Q: The target is the mRNA interferase YoeB: MNFNTRGGLKLQIEISNKKLGKKLYDLNALSKDIGFEMAKKLKQRISELDAAENFKEYLDTGLGDPHPLVGNLDKHFGIKINKNYRLIVEPLSEKLDNNSLKKCEKVNLKGVADYHDGKCEWLIP

The starting nanobody, numbered sequentially rather than by an antibody scheme, is: QLQLVESGGGLVQAGGSMRLSCAASRNISDDRMGWHRQAPGKQRELVAKILGRSISYADSVKGRFTISRDNTKNTVYLQMNSLKVEDTAVYYCAAYDLAIMRDYWGQGTQVTVSS

A: All structures and binding outcomes here are computed predictions, not measurements.

Q: The first round is G52R+S56R, in CDR2. The binder's Gly52 grazes target Thr61 and Leu63, and its Ser56 grazes target Glu57. Is the pair worth it?

A: Probably not; binding is predicted to fall. No reliable pose emerges. The arginines may be too bulky here, though their effects cannot be separated. The starting design remains the reference, the best so far, on which each round builds.

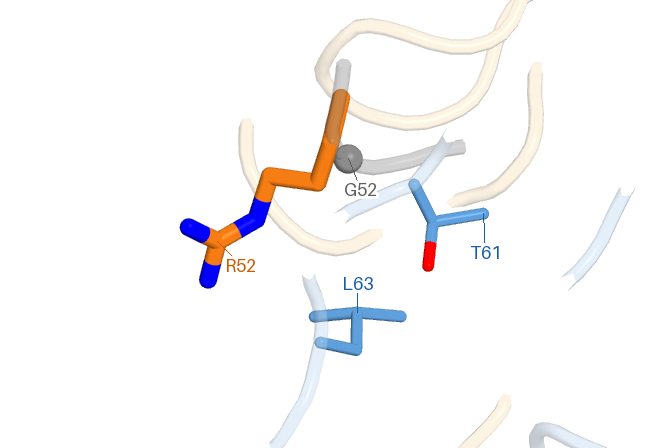
G52R is shown near target Thr61 and Leu63, with the old side chain gray, the new one orange and target residues blue. Here and below, any dashes link polar atoms that lie close in one sampled model; the discussion ignores those that don't recur across predictions.

Q: Would G52I alone, replacing that same lightly touching glycine, be considered affinity-maturing?

A: No, it erodes predicted affinity, and the binder's placement is uncertain. Both variants with a larger residue 52 lose, so the loop may need glycine's small size or backbone freedom.

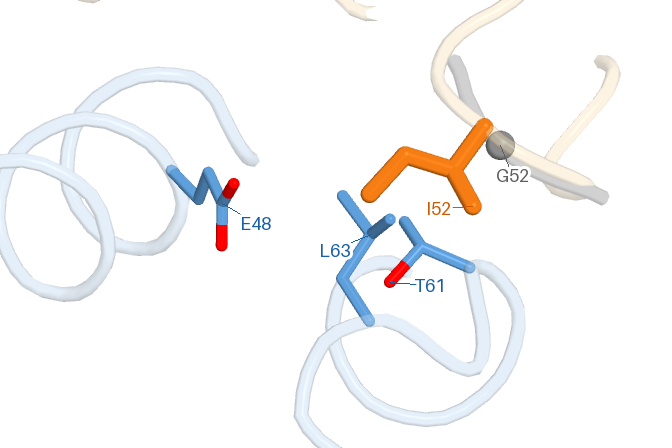
G52I is laid onto the reference pose beside target Glu48, Thr61 and Leu63.

Q: Lys49 in CDR2 forms salt bridges with target Glu53 and Glu57. Is K49H an improvement over the reference?

A: No, it is predicted to be a large step backward. The new contacts are unresolved, but histidine is shorter and mostly uncharged, so it probably cannot maintain those bridges.

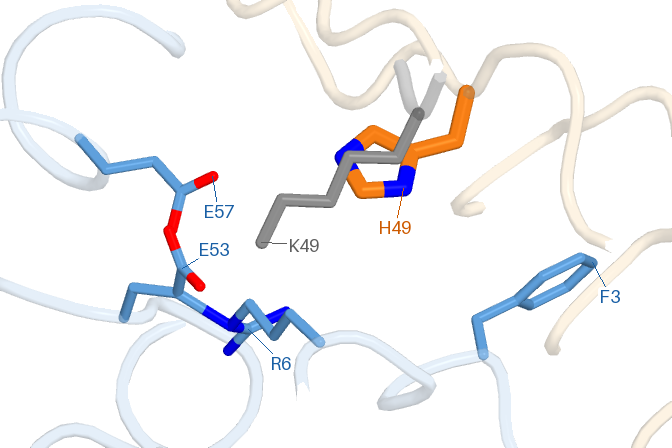
K49H is shown with target Phe3, Arg6, Glu53 and Glu57.

Q: In CDR2, Ser54 rests against target Asp60 and Thr61, while Ser56 skims target Glu57. Could S54D+S56V cost the binder some grip?

A: Yes, the modelled grip loosens greatly, leaving no dependable pose. Aspartate may be repelled by this acidic stretch of the target, though the valine could also contribute.

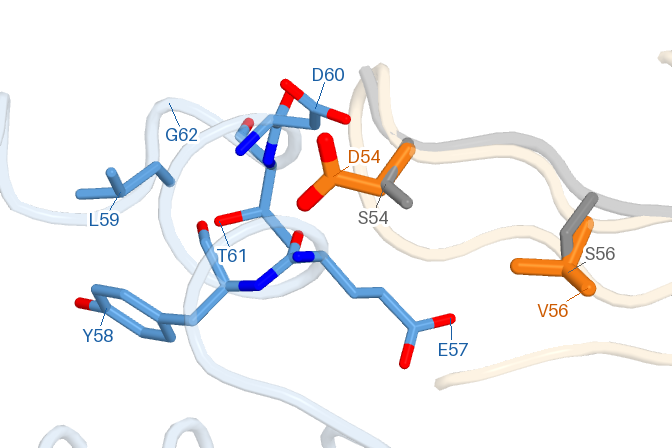
S54D+S56V is overlaid on the reference pose near target Glu57, Asp60 and Thr61.

Q: At those same serines, is S54E+S56K likely to strengthen binding?

A: No, it is expected to weaken it sharply, and the complex has no settled arrangement. Both pairs put an acid near target Asp60, which fits charge repulsion, but neither isolates that mutation.

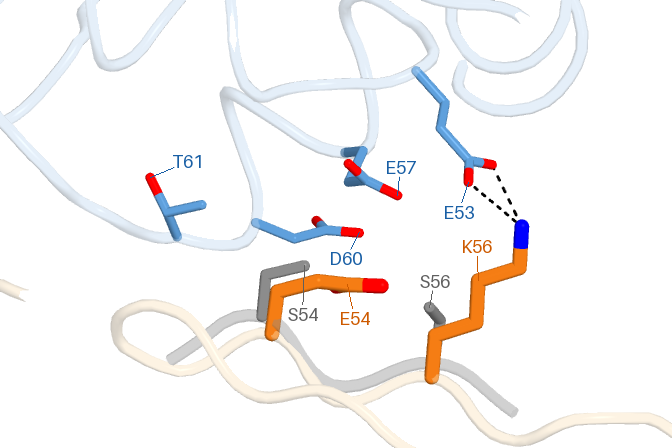
S54E+S56K is shown with target Glu53, Glu57, Asp60 and Thr61.

Q: In CDR3, Tyr96 lies against target Ala51, and Leu98 touches target Ser47 and hydrogen-bonds to it through the backbone. What happens to affinity with Y96R+L98H?

A: Predicted affinity falls steeply. Losing hydrophobic contact with the target helix is one possible cause, but without a trustworthy pose or separate variants, neither mutation can be blamed alone.

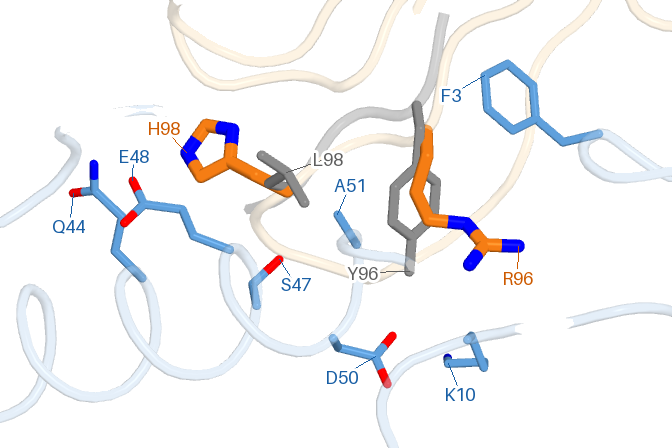
Y96R+L98H is shown near target Phe3, Ser47, Glu48 and Ala51.

Q: Arg32 in CDR1 hydrogen-bonds to target Thr5 and the Ala51 backbone, and presses against the target's like-charged Arg6. Is R32D worth making?

A: Probably not; a large loss of binding is predicted, with no clear pose. Reversing the charge looks attractive, but short, charged aspartate may forfeit the hydrogen bonds while being costly to bury.

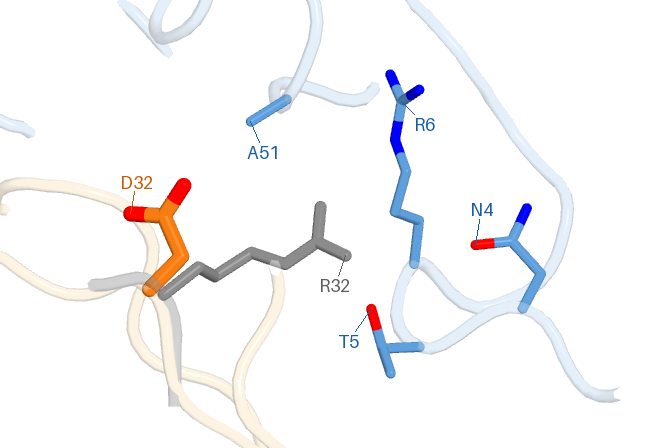
R32D is laid onto the reference pose by target Thr5, Arg6 and Ala51.

Q: Asp103 in CDR3 sits against target Thr5 and hydrogen-bonds to it. Would D103R mature affinity?

A: No, computed affinity erodes badly. The geometry is uncertain, but a long, positive side chain could both disrupt that bond and crowd the target's N-terminal segment.

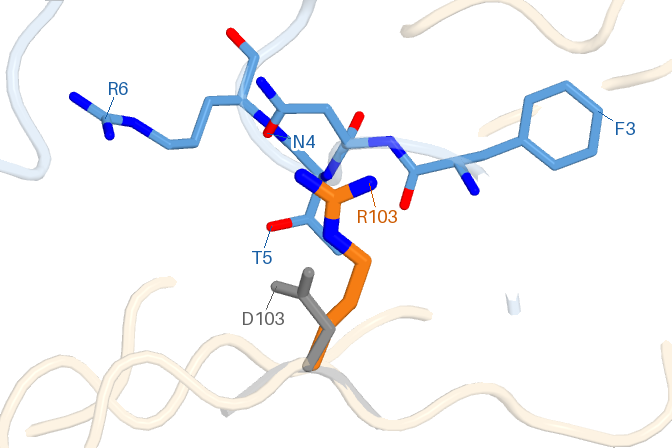
D103R is overlaid on the reference pose beside target Phe3, Thr5 and Arg6.

Q: Back at the binder's Lys49, which pairs with target Glu53 and Glu57, does K49R improve on the reference?

A: No, it is predicted to be on par. Arginine keeps the salt bridges and also leans on Glu53, suggesting that a positive charge with enough reach is what matters. The reference keeps lysine.

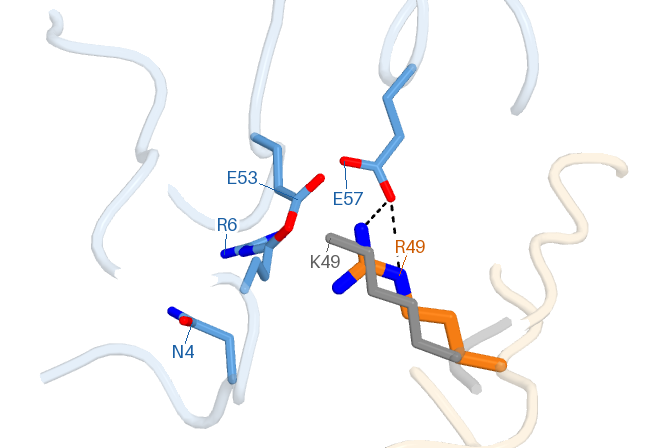
K49R is shown with target Asn4, Arg6, Glu53 and Glu57.

Q: Leu51 in CDR2 nestles against target Thr61 and Leu63, and the binder's Asp103 bonds to target Thr5. Could L51M+D103S loosen the grip?

A: Yes, it is predicted to loosen, and no firm pose results. Flexible methionine may fit less snugly, serine may lose the hydrogen bond, or both.

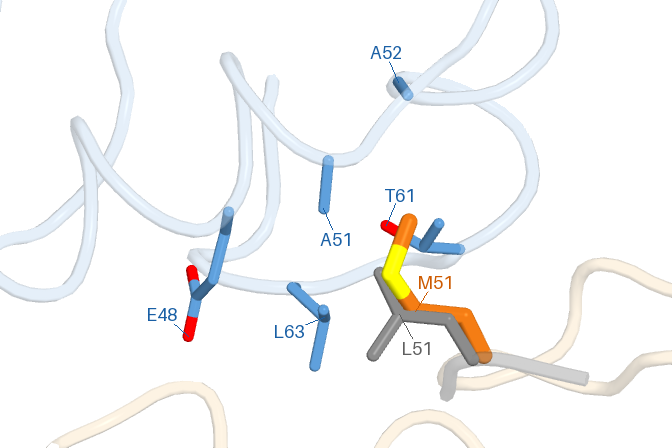
L51M is shown near target Ala51, Thr61 and Leu63.

Q: Ala95 in CDR3 only brushes target Thr5. Is A95Q likely to strengthen binding?

A: No, predicted binding is much weaker, with no reliable placement. So slight a contact does not explain the loss; glutamine might disturb the base of the loop.

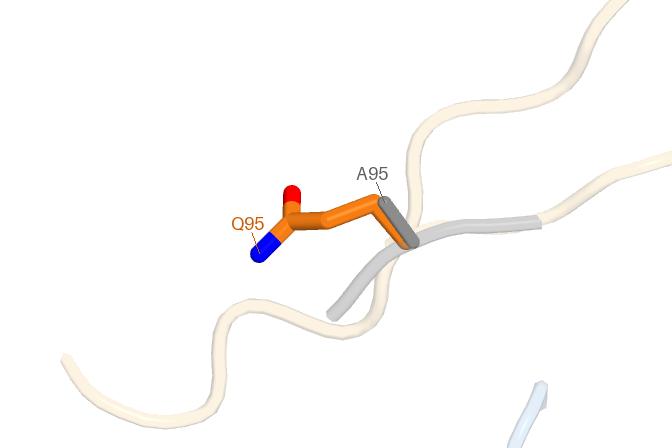
A95Q is laid onto the reference pose, with no target residue close enough to draw.

Q: What happens to affinity when K49T replaces the binder lysine that bridges to target Glu53 and Glu57?

A: Computed affinity drops heavily, and the pose is unresolved. With threonine and histidine losing while arginine holds level, this position appears to need a long, positive side chain.

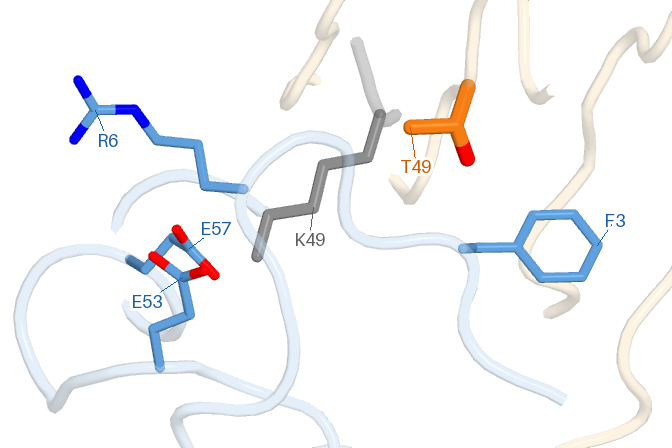
K49T is shown with target Phe3, Arg6, Glu53 and Glu57.

Q: The binder's Arg32 bonds to target Thr5 and Ala51 beside Arg6, and Met101 in CDR3 just reaches target Asp50. Is R32L+M101V worth it?

A: Probably, yes. A gain in binding is predicted, and this becomes the reference. Leu32 settles against target Phe3, while Val101 grazes target Ser47. The pose shifts: framework Leu46 meets target Phe3 and Thr5, and the binder's Lys49 bonds to the Phe3 backbone. The binder's Arg44, Tyr96 and Asp103 lose their packing against target Phe3, Ala51 and Thr5, respectively. Trading repulsion from Arg6 for a hydrophobic contact plausibly helps, though neither mutation is tested alone.

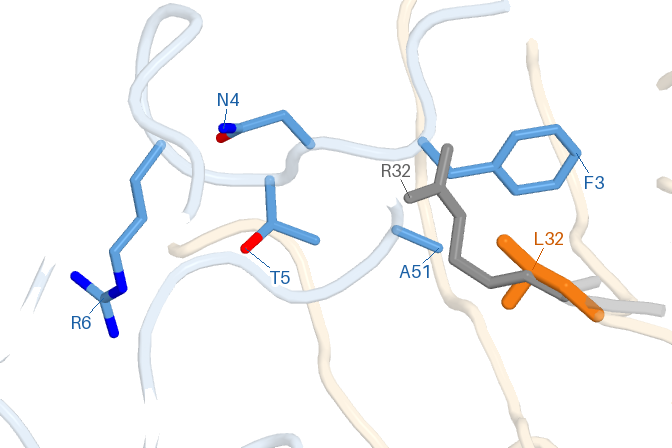
R32L is shown near target Phe3, Thr5, Arg6 and Ala51.

Q: The binder's Leu98 now touches target Ser47 and Glu48, with its backbone bonded to Ser47. Would L98P count as affinity-maturing?

A: Yes, it is predicted to mature affinity, and it is carried forward. Pro98 keeps those contacts and adds target Gln44. The pose moves again, returning the binder's Tyr96 to target Ala51 and parting its Lys49 from target Phe3. Proline may stiffen CDR3 in a shape that suits the helix.

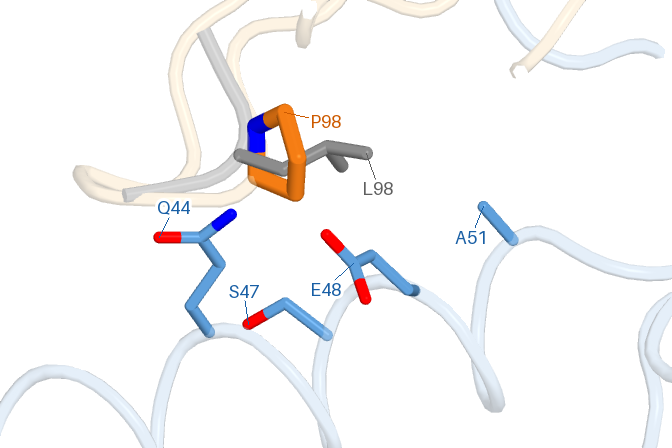
L98P is shown with target Gln44, Ser47, Glu48 and Ala51.

Q: Next door in CDR3, Ala99 rests on target Gln44. Is A99L an improvement over the reference?

A: No, the prediction is a big step backward, without a credible pose. The loop as it sits in this design may lack room for leucine.

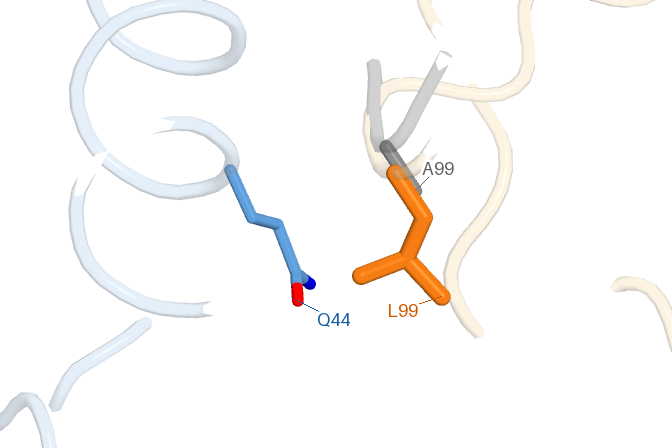
A99L is shown beside target Gln44.

Q: The binder's Tyr96 contacts target Arg6 and Ala51, and its Pro98 lies along target Gln44, Ser47 and Glu48. Could Y96R+P98L cost some grip?

A: No, the modelled grip tightens, giving a new reference. Arg96 hydrogen-bonds to the backbone of target Met1 and lies against Phe3, while Leu98 retains the Ser47 and Glu48 contacts. As the pose shifts, framework His36 engages target Met1 and the Asn2 backbone. The binder's Lys49 regains its bond to target Phe3, and its Ala99 eases off target Gln44.

Since P98L restores leucine, this design differs from the R32L+M101V reference only by Y96R, which points to arginine as the source of the gain. Its earlier poor showing came with His98, Arg32 and Met101 in the binder, so its value seems to depend on its neighbors.

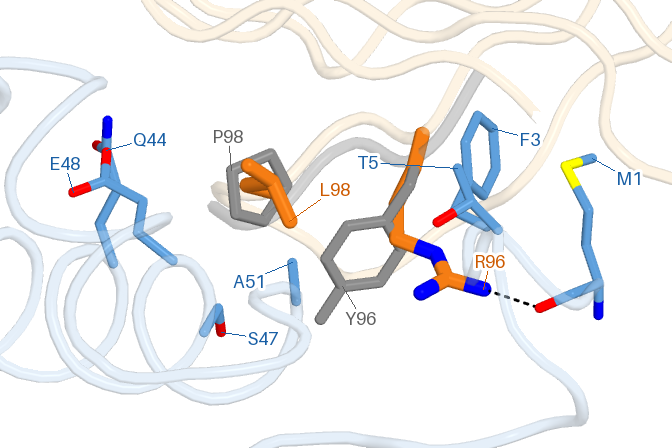
Y96R+P98L is shown near target Met1, Phe3, Ser47 and Glu48.

Q: The binder's Arg96 now holds target Met1 and Phe3, while Arg102, also in CDR3, has no lasting target contact. Is R96E+R102E likely to strengthen binding?

A: No, it is expected to weaken it greatly. Glu96 forms a salt bridge with target Arg6 in place of the old contacts, and Glu102 still finds no steady partner. The bridge may be a poor trade, though an indirect effect from position 102 is possible.

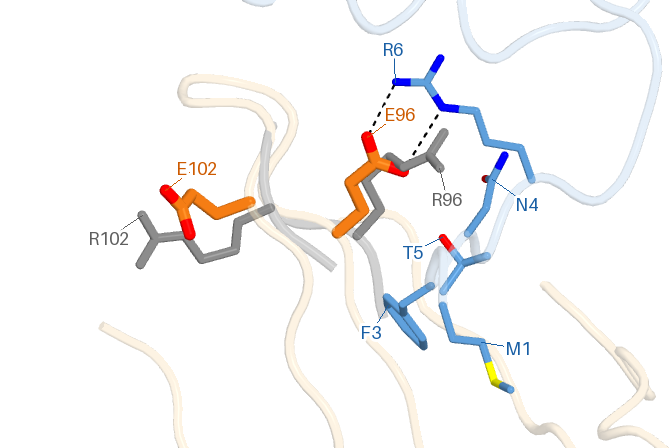
R96E+R102E is shown with target Met1, Phe3 and Arg6.

Q: The binder's Ala99 and Val101 make only glancing contact with target Gln44 and Ser47, respectively. What happens to affinity with A99L+V101R?

A: Predicted affinity rises, and both mutations are kept. Leu99 lies against target Lys40 and Lys43, and its backbone bonds to Gln44. Arg101 contacts target Ser47 and forms a salt bridge with Asp50. The backbone of Asp30 in CDR1 also gains a bond to target Gln44.

Leucine probably uses the lysines' hydrocarbon stems while arginine supplies a matching charge for Asp50. A99L alone fares badly in the design with Tyr96 and Pro98, so it may need Arg101, the shifted pose, or both.

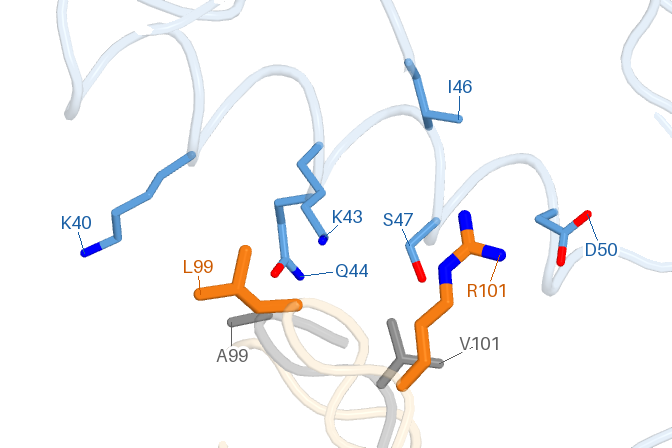
A99L+V101R is shown with target Lys40, Lys43, Gln44, Ser47 and Asp50.

Q: Which design comes out best overall?

A: The one carrying R32L+Y96R+A99L+M101R relative to the start. It is predicted to bind far better than the starting design, with a confidently modelled interface.

Its sequence is: QLQLVESGGGLVQAGGSMRLSCAASRNISDDLMGWHRQAPGKQRELVAKILGRSISYADSVKGRFTISRDNTKNTVYLQMNSLKVEDTAVYYCAARDLLIRRDYWGQGTQVTVSS

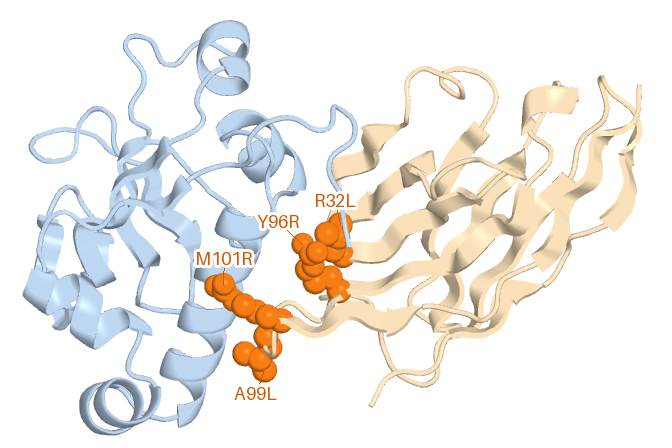
The whole final complex shows the target in pale blue and the binder in pale orange, with side chains that differ from the start as orange spheres.

Q: What does this target want from a binder?

A: The predictions favor covering the target's N-terminal Met1 to Thr5 with largely hydrophobic surface, including the binder's Leu32, Leu46, Ala94 and Trp105, while its His36 and Arg96 hydrogen-bond to the target backbone.

In CDR2, they favor lysine or arginine at 49 for target Glu53 and Glu57, leucine at 51 against target Thr61 and Leu63, and glycine at 52. Along the target helix from Lys40 to Asp50, they favor leucine or proline at binder position 98 and, with leucine there, Leu99 together with Arg101.

They argue against a short or neutral residue at binder position 49, bulk at 52, aspartate at 32, glutamine at 95 and arginine at 103. Acids at 54 and 96 also look unfavorable, though those appear only in paired mutations. Positions 96 and 99 are best judged with their neighbors, since the same mutation can accompany a predicted loss in one design and a gain in another.